# Fitting a nanobody to an HK97 gp10 family phage protein

The site on this HK97 gp10 family phage protein from Pseudomonadota mixes aromatic rings with acidic and basic side chains, mostly along β-strands. A binder has to cover the rings while giving the neighbouring charges something in exchange for the water it displaces.

Target sequence: MTNAIEQAVEAKRAFGKTVCQRISENIAKLGFSVQTGITLPDFEAAEFSLVTDPYSQSQDLVGYWYNTGKQRIGQIKFHGDGSFYAEYDVVQPHPSKKQFFVEAINAWGQQDNIKTEAKLLDIPQ

Starting nanobody (VHH): QLQLVESGGGLVQAGGSMRLSCAASRNIHIPQEGWHRQAPGKQRELVAKIEYERPSYADSVKGRFTISRDNTKNTVYLQMNSLKVEDTAVYYCAAWGSLRQEFYWGQGTQVTVSS

Predicted complex (target, then binder):
């Protein structure tokens, strides 16, 4: 844990929590609930690093969320220009069929203009 | 299954312009789309990407190339202006997500810039 990463995370904590709340609201609109075992994005649980964008040369603050199997289930990225991108995948067994769904909740934009999209992804059968 | 279909390559004189297109075979959600190129004897390199509404470019093409997306057509474009002989390469469109490390490639289209 470097001082640079810690400072970047602190600078983005409030905005990042707002983004996580917006993603959680979109998950709720899909009809999923905590009774179905869905883990909602927790900003404090993300693993952050600083990554230099090879094109803009700005440092991006990039966080990942992982499931218990150490697979990535979400990403949040803050660009040096104040924009961001986030994706959070919800994988859940179908209540009446022997198959799984993935709903990707995306968020992007800037602090005063967060856009969101929820999309059902194809899951290999 | 997802397929990326490229069009627009060919032969062009130095200083000229060319537009490449990449259409997805169906409506998809993949957060990053872009163009890579591979010149003879060189490694494949990312030339331009668009991350939702945010484009970025390799230094060698900044100011000359523009990436854009038409969401109604599920198509990504690369407008190439002020072409140089050094831009000669096979250009590949790609769509990828870092979350599940999914990567989809087109078949490639040759761009040849003559002096």
């Amino acid at each position: 844990m470097t001082n640079a990463i810690e400072q970047a995370v602190e600078a983005k904590r409030a905005f990042g929590k707002t983004v996580c709340q917006r993603i959680s609201e979109n998950i709720a609109k899909l009809g999923f609930s905590v009774q179905t075992g869905i883990t909602l994005p927790d900003f404090e649980a993300a693993e952050f690093s600083l990554v230099t964008d090879p094109y803009s040369q700005s440092q991006d603050l990039v966080g990942y969320w992982y499931n218990t199997g150490k697979q990535r289930i979400g990403q949040i990225k803050f660009h040096g220009d104040g924009s961001f991108y986030a994706e959070y995948d919800v994988v859940q067994p179908h209540p009446s069929k022997k198959q799984f769904f993935v709903e990707a909740i995306n968020a992007w934009g800037q602090q005063d203009n967060i856009k969101t999209e929820a999309k059902l992804l194809d899951i290999p059968q | 299954q997802l397929q990326l279909v490229e069009s627009g390559g060919g032969l062009v004189q130095a200083g000229g312009s060319m537009r490449l297109s990449c259409a997805a075979s169906r409506n998809i959600h993949i957060p990053q789309e872009g163009w890579h190129r591979q010149a003879p004897g060189k490694q494949r390199e990312l030339v331009a990407k668009i991350e939702y509404e945010r484009p970025s470019y390799a230094d060698s093409v900044k100011g000359r190339f523009t990436i854009s997306r038409d969401n109604t057509k599920n198509t990504v474009y690369l407008q190439m202006n002020s072409l140089k002989v050094e831009d000669t390469a096979v250009y590949y469109c790609a769509a990828w997500g870092s979350l599940r490390q999914e990567f989809y490639w087109g078949q490639g289209t040759q761009v040849t810039v003559s002096s």

All structures and effects on binding here are computed predictions, not measurements. Numbering runs sequentially along each chain and follows no antibody scheme. Each step mutates the binder and is compared with the parent, the best design so far, which changes only when predicted binding improves.

## Step 1: Y52→L

Carrying Y52→L, the binder is predicted to attach as firmly as the parent. In CDR2, Y52 lies against target Y85, N106 and W108 and hydrogen-bonds to N106. Leucine keeps only the aromatic contacts, which suggests that covering those rings is enough. Elsewhere, binder E53 gains contact with target W108, and binder R26 loses its salt bridge to target D122.

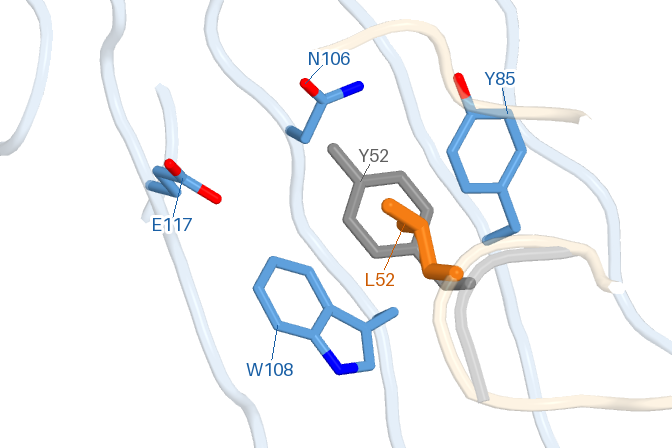
Y52→L beside target Y85, N106, W108 and E117, with the old side chain gray, the new one orange and target residues blue. Dashes in these pictures mark polar contacts in a single prediction; the text follows the consensus of the predictions, so the two can differ.

## Step 2: E53→D

Predicted affinity following E53→D is unchanged. This CDR2 glutamate forms a salt bridge with target K115, whereas the shorter aspartate only grazes target W108. The bridge itself seems dispensable when the negative charge remains.

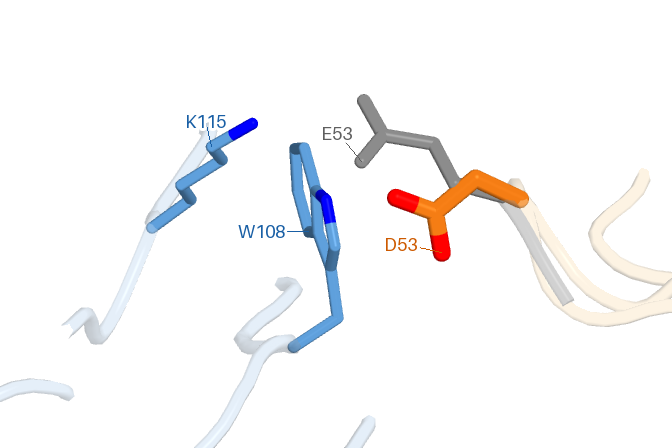
E53→D with target W108 and K115.

## Step 3: Q101→D

With Q101→D, the binder is expected to bind more tightly, and this variant becomes the parent. Q101 in CDR3 has no lasting target contact, while aspartate just reaches target R72, so charge attraction may contribute. Binder Y52 also gains a hydrogen bond to target E117, and binder E53 settles against target K115.

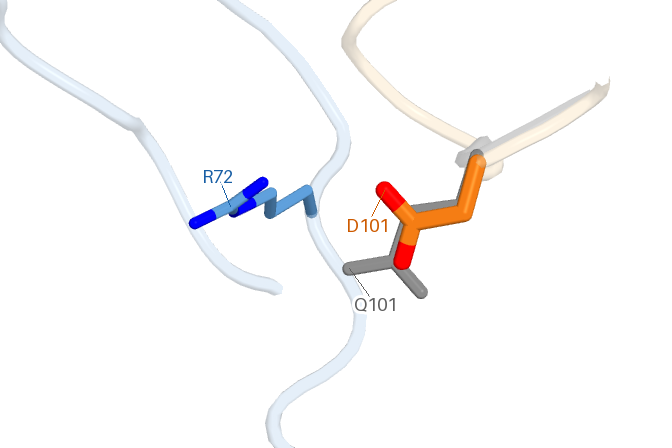
Q101→D with target R72.

## Step 4: Y57→R

The prediction classes Y57→R as affinity-reducing. Either side chain at this CDR2 position merely brushes target Y55, so local contacts do not explain the loss. Further away, the contacts that binder Y52 and E53 gain in step 3 disappear.

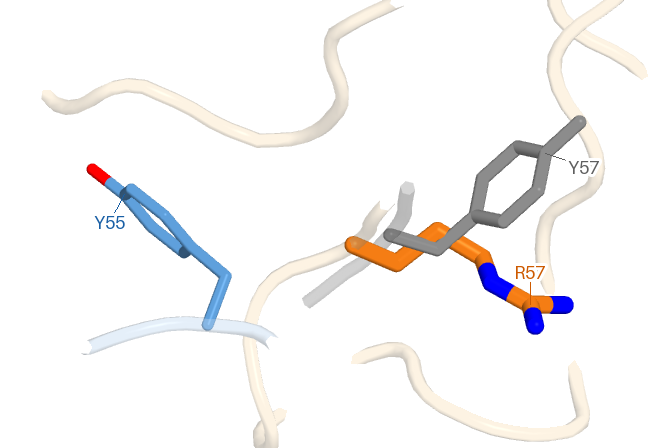
Y57→R with target Y55.

## Step 5: Y52→V

In the Y52→V variant, modelled binding is as strong as in the parent. Valine gives up the hydrogen bonds to target N106 and E117 but still meets Y85 and W108. As with leucine, a nonpolar surface appears sufficient.

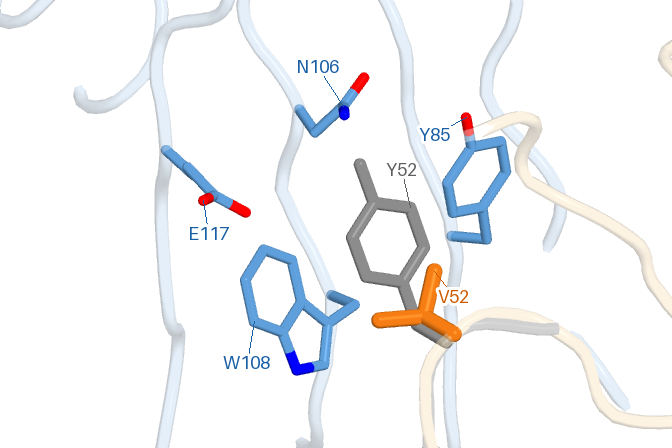
Y52→V with target Y85, N106, W108 and E117.

## Step 6: P31→I, A58→W and L99→N

The variant with P31→I, A58→W and L99→N is predicted to be a weaker binder than the parent. In CDR1, isoleucine retains proline's contact with target Y85. In CDR2, tryptophan loses alanine's contact with target Y55 and only skims P54 and Q57.

In CDR3, L99 rests on target R72, I73, G74 and E87. Asparagine stays on this patch and hydrogen-bonds to target Q75, D89 and the I73 backbone. However, binder S98 loses its hydrogen bond to Q75 and binder R100 its salt bridge to D89, so the new bonds may partly just replace old ones. No single mutation can be blamed.

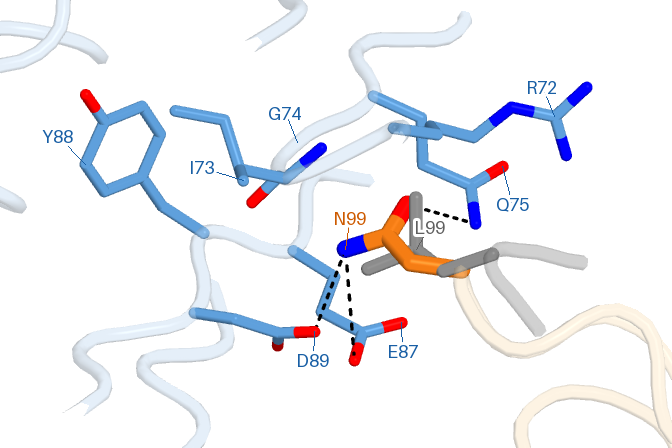
L99→N with target R72, I73, G74, Q75, E87 and D89.

## Step 7: E53→A

Carrying E53→A, the binder is predicted to attach far less firmly. Alanine loses glutamate's contacts with target W108 and K115, including the salt bridge, and binder Y52 loses its bond to target E117. Since aspartate is tolerated without the bridge, albeit in an earlier parent, the likely need is a negative charge near K115.

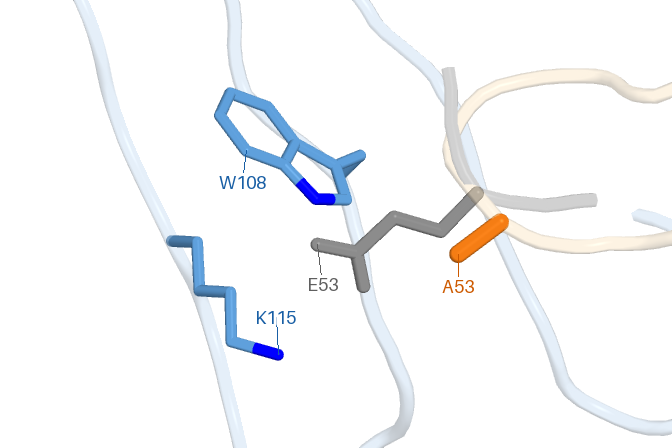
E53→A with target W108 and K115.

## Step 8: S98→W

Computed affinity following S98→W turns out lower. This CDR3 serine hydrogen-bonds to target Q75. Tryptophan leans on Q75 instead and bonds to target R72 through its own backbone. A bulky ring seems a poor substitute for a small hydroxyl in these polar surroundings.

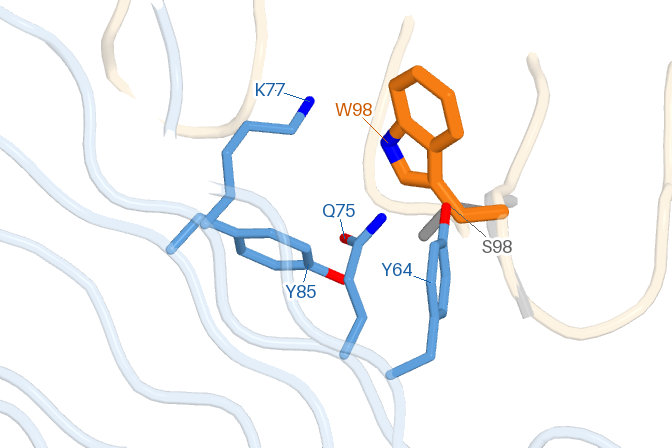
S98→W with target Y64, Q75, K77 and Y85.

## Step 9: E51→I

With E51→I, the binder is expected to bind less tightly. E51 in CDR2 forms a salt bridge with target K77, hydrogen-bonds to H79 and lies against Y85. Isoleucine preserves only the Y85 contact, which points to the carboxylate as the useful part.

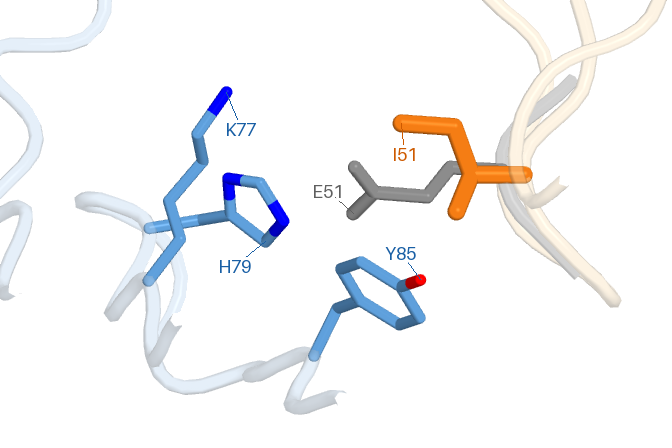
E51→I with target K77, H79 and Y85.

## Step 10: E51→A

E51→A is predicted to be affinity-reducing. Alanine holds none of glutamate's contacts with target K77, H79 or Y85. Both it and isoleucine lack the polar interactions, the likeliest common cause of the decline.

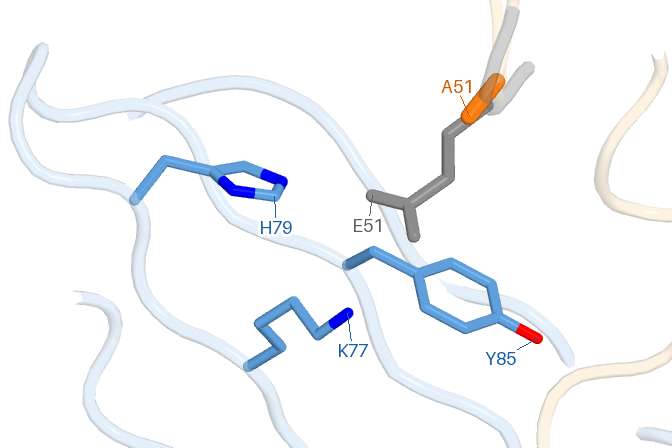
E51→A with target K77, H79 and Y85.

## Step 11: H29→N, P31→A and E33→M

In the variant with H29→N, P31→A and E33→M, modelled binding is stronger than in the parent, and all three CDR1 mutations are carried forward. Asparagine keeps histidine's hydrogen bonds to target E87 and N106 and its contacts with A104 and L121, but no longer presses against E87 or K119. Alanine meets target Y85 as proline does, and neither residue at position 33 engages the target steadily.

Nearby, binder N27 gains hydrogen bonds to target D122 and the L120 backbone, while binder R26 and R100 lose their salt bridges and Y52 its bond to target E117. The loop may seat better, but the gain cannot be assigned to one mutation.

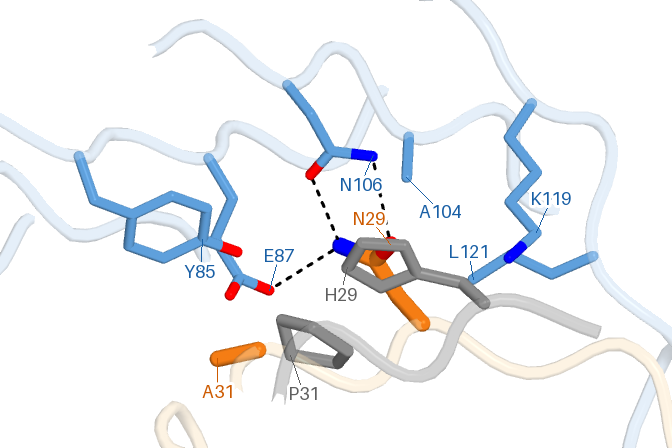
H29→N and P31→A with target Y85, E87, A104, N106, K119 and L121.

## Step 12: K49→Y

The K49→Y variant is no different from the parent in predicted binding. This CDR2 position trades a salt bridge with target D53 for contact with target S56, while binder W96 and F103 come against target Y55. The changes may offset each other, and lysine stays.

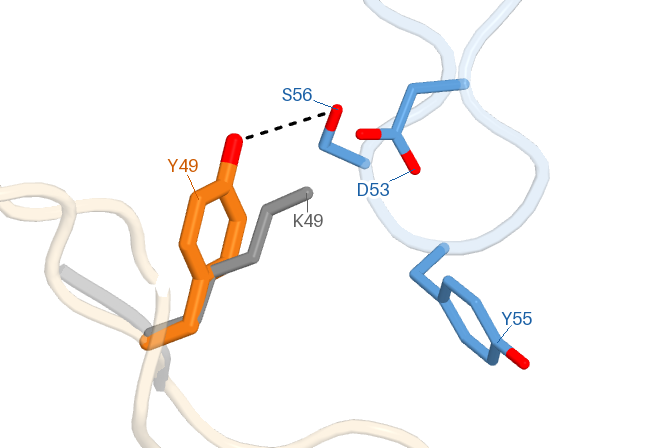
K49→Y with target D53, Y55 and S56.

## Step 13: Y52→F

Carrying Y52→F, the binder is expected to attach with equal firmness. Removing the hydroxyl removes the hydrogen bond to target N106, while the ring still covers Y85, N106 and W108. This supports the inference that nonpolar contact is the main contribution here.

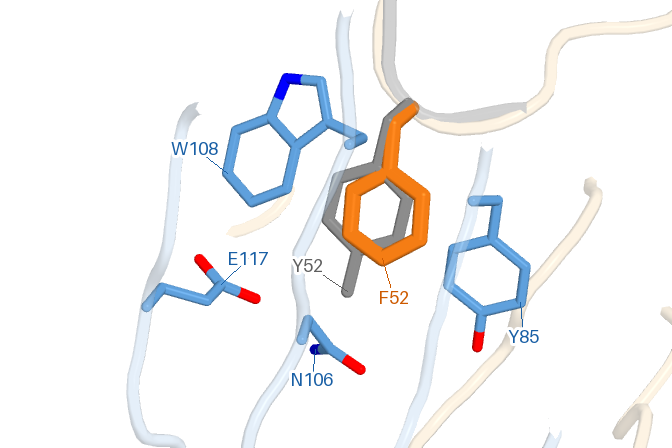
Y52→F with target Y85, N106, W108 and E117.

## Step 14: R26→W, N27→Y and E51→D

Predicted affinity following R26→W, N27→Y and E51→D is far lower. In CDR1, tryptophan rests on target D122, which arginine only grazes. Tyrosine keeps the backbone bonds to D122 but loses asparagine's bond to target L120. Binder R69 also ends up near the like charge of target K119.

Aspartate at position 51 loses the salt bridge to target K77, the hydrogen bond to H79 and the Y85 contact. Insufficient reach would fit the other losses at this position, though this step does not isolate it.

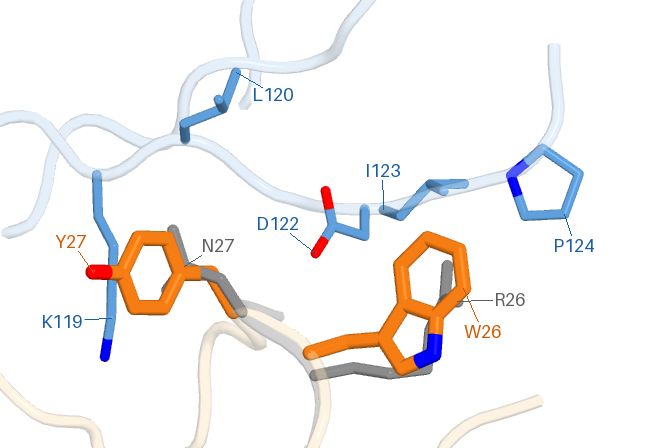
R26→W and N27→Y with target K119, L120, D122, I123 and P124.

## Step 15: S98→K

With S98→K, the binder is expected to bind less tightly. In this parent, serine hydrogen-bonds to target Q75 and E87, whereas lysine offers only a backbone bond to target R72. Binder N27 also loses its bonds to target D122. As with tryptophan, a larger side chain seems unable to reproduce serine's close polar fit.

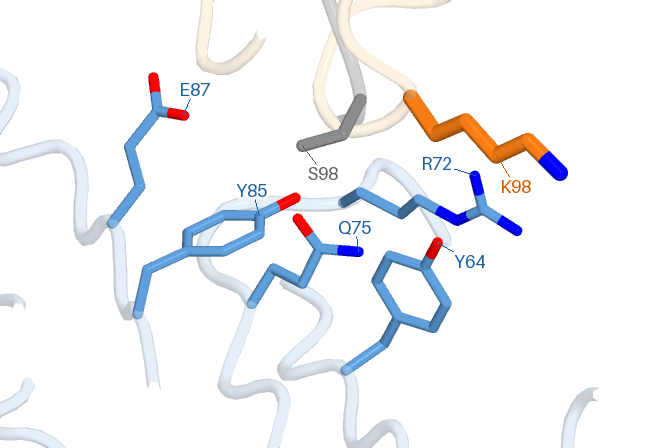
S98→K with target Y64, R72, Q75, Y85 and E87.

## Step 16: S56→H

The prediction classes S56→H as affinity-enhancing, and the mutation is kept. The binder's CDR2 serine makes no stable target contact, but histidine reaches target Y55 and S56. Target Y55 also gains a hydrogen bond from binder framework residue H36 and contact with binder K49. The added ring probably helps enclose this loop tyrosine.

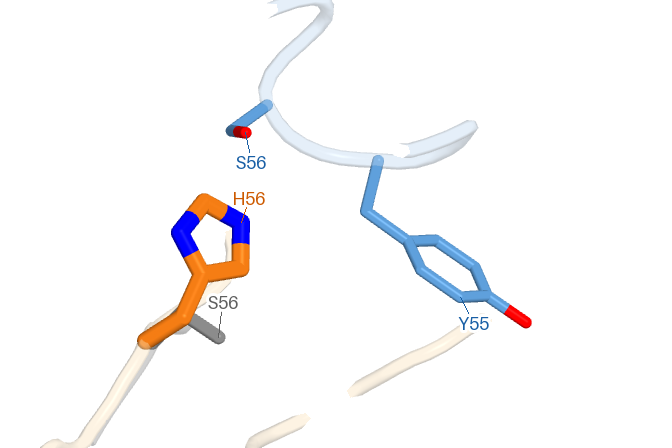
Binder S56→H with target Y55 and S56.

## The design with H29→N, P31→A, E33→M, S56→H and Q101→D

This combination ranks best overall, with a confidently modelled interface and far better predicted binding than the start.

Final sequence: QLQLVESGGGLVQAGGSMRLSCAASRNINIAQMGWHRQAPGKQRELVAKIEYERPHYADSVKGRFTISRDNTKNTVYLQMNSLKVEDTAVYYCAAWGSLRDEFYWGQGTQVTVSS

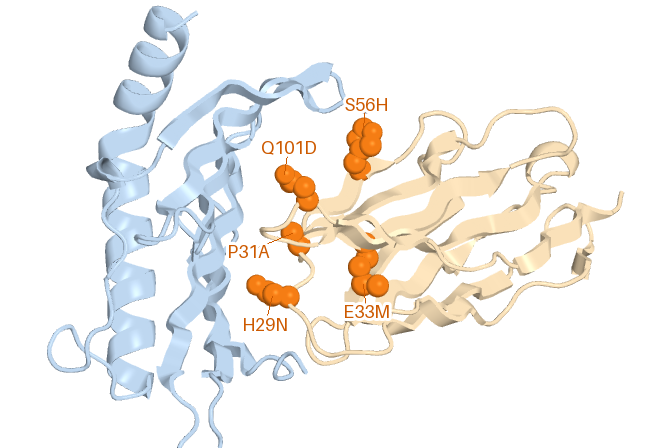
The final complex, with the target pale blue, the binder pale orange and side chains that differ from the start as orange spheres.

## What this target wants from a binder

The predictions favor acidic binder residues facing the target's basic ones: glutamate at 51 reaching K77 and H79, either acid at 53 near K115, and aspartate at 101, which forms a salt bridge with R72 in the final model.

They also favor covered aromatics. At binder position 52, tyrosine, phenylalanine, leucine and valine serve about equally against target Y85 and W108, while histidine at 56 suits target Y55. In CDR1, N29, A31 and M33 are favored as a set, with N27 bonding to the target backbone. In CDR3, a small polar serine suits position 98. Binder L99 is changed only in combination, and binder R54, paired with target D81, is untested.

The changes to avoid are removing the acid at 51 or 53, putting a large side chain at 98, placing arginine at 57 and, less certainly, shortening E51.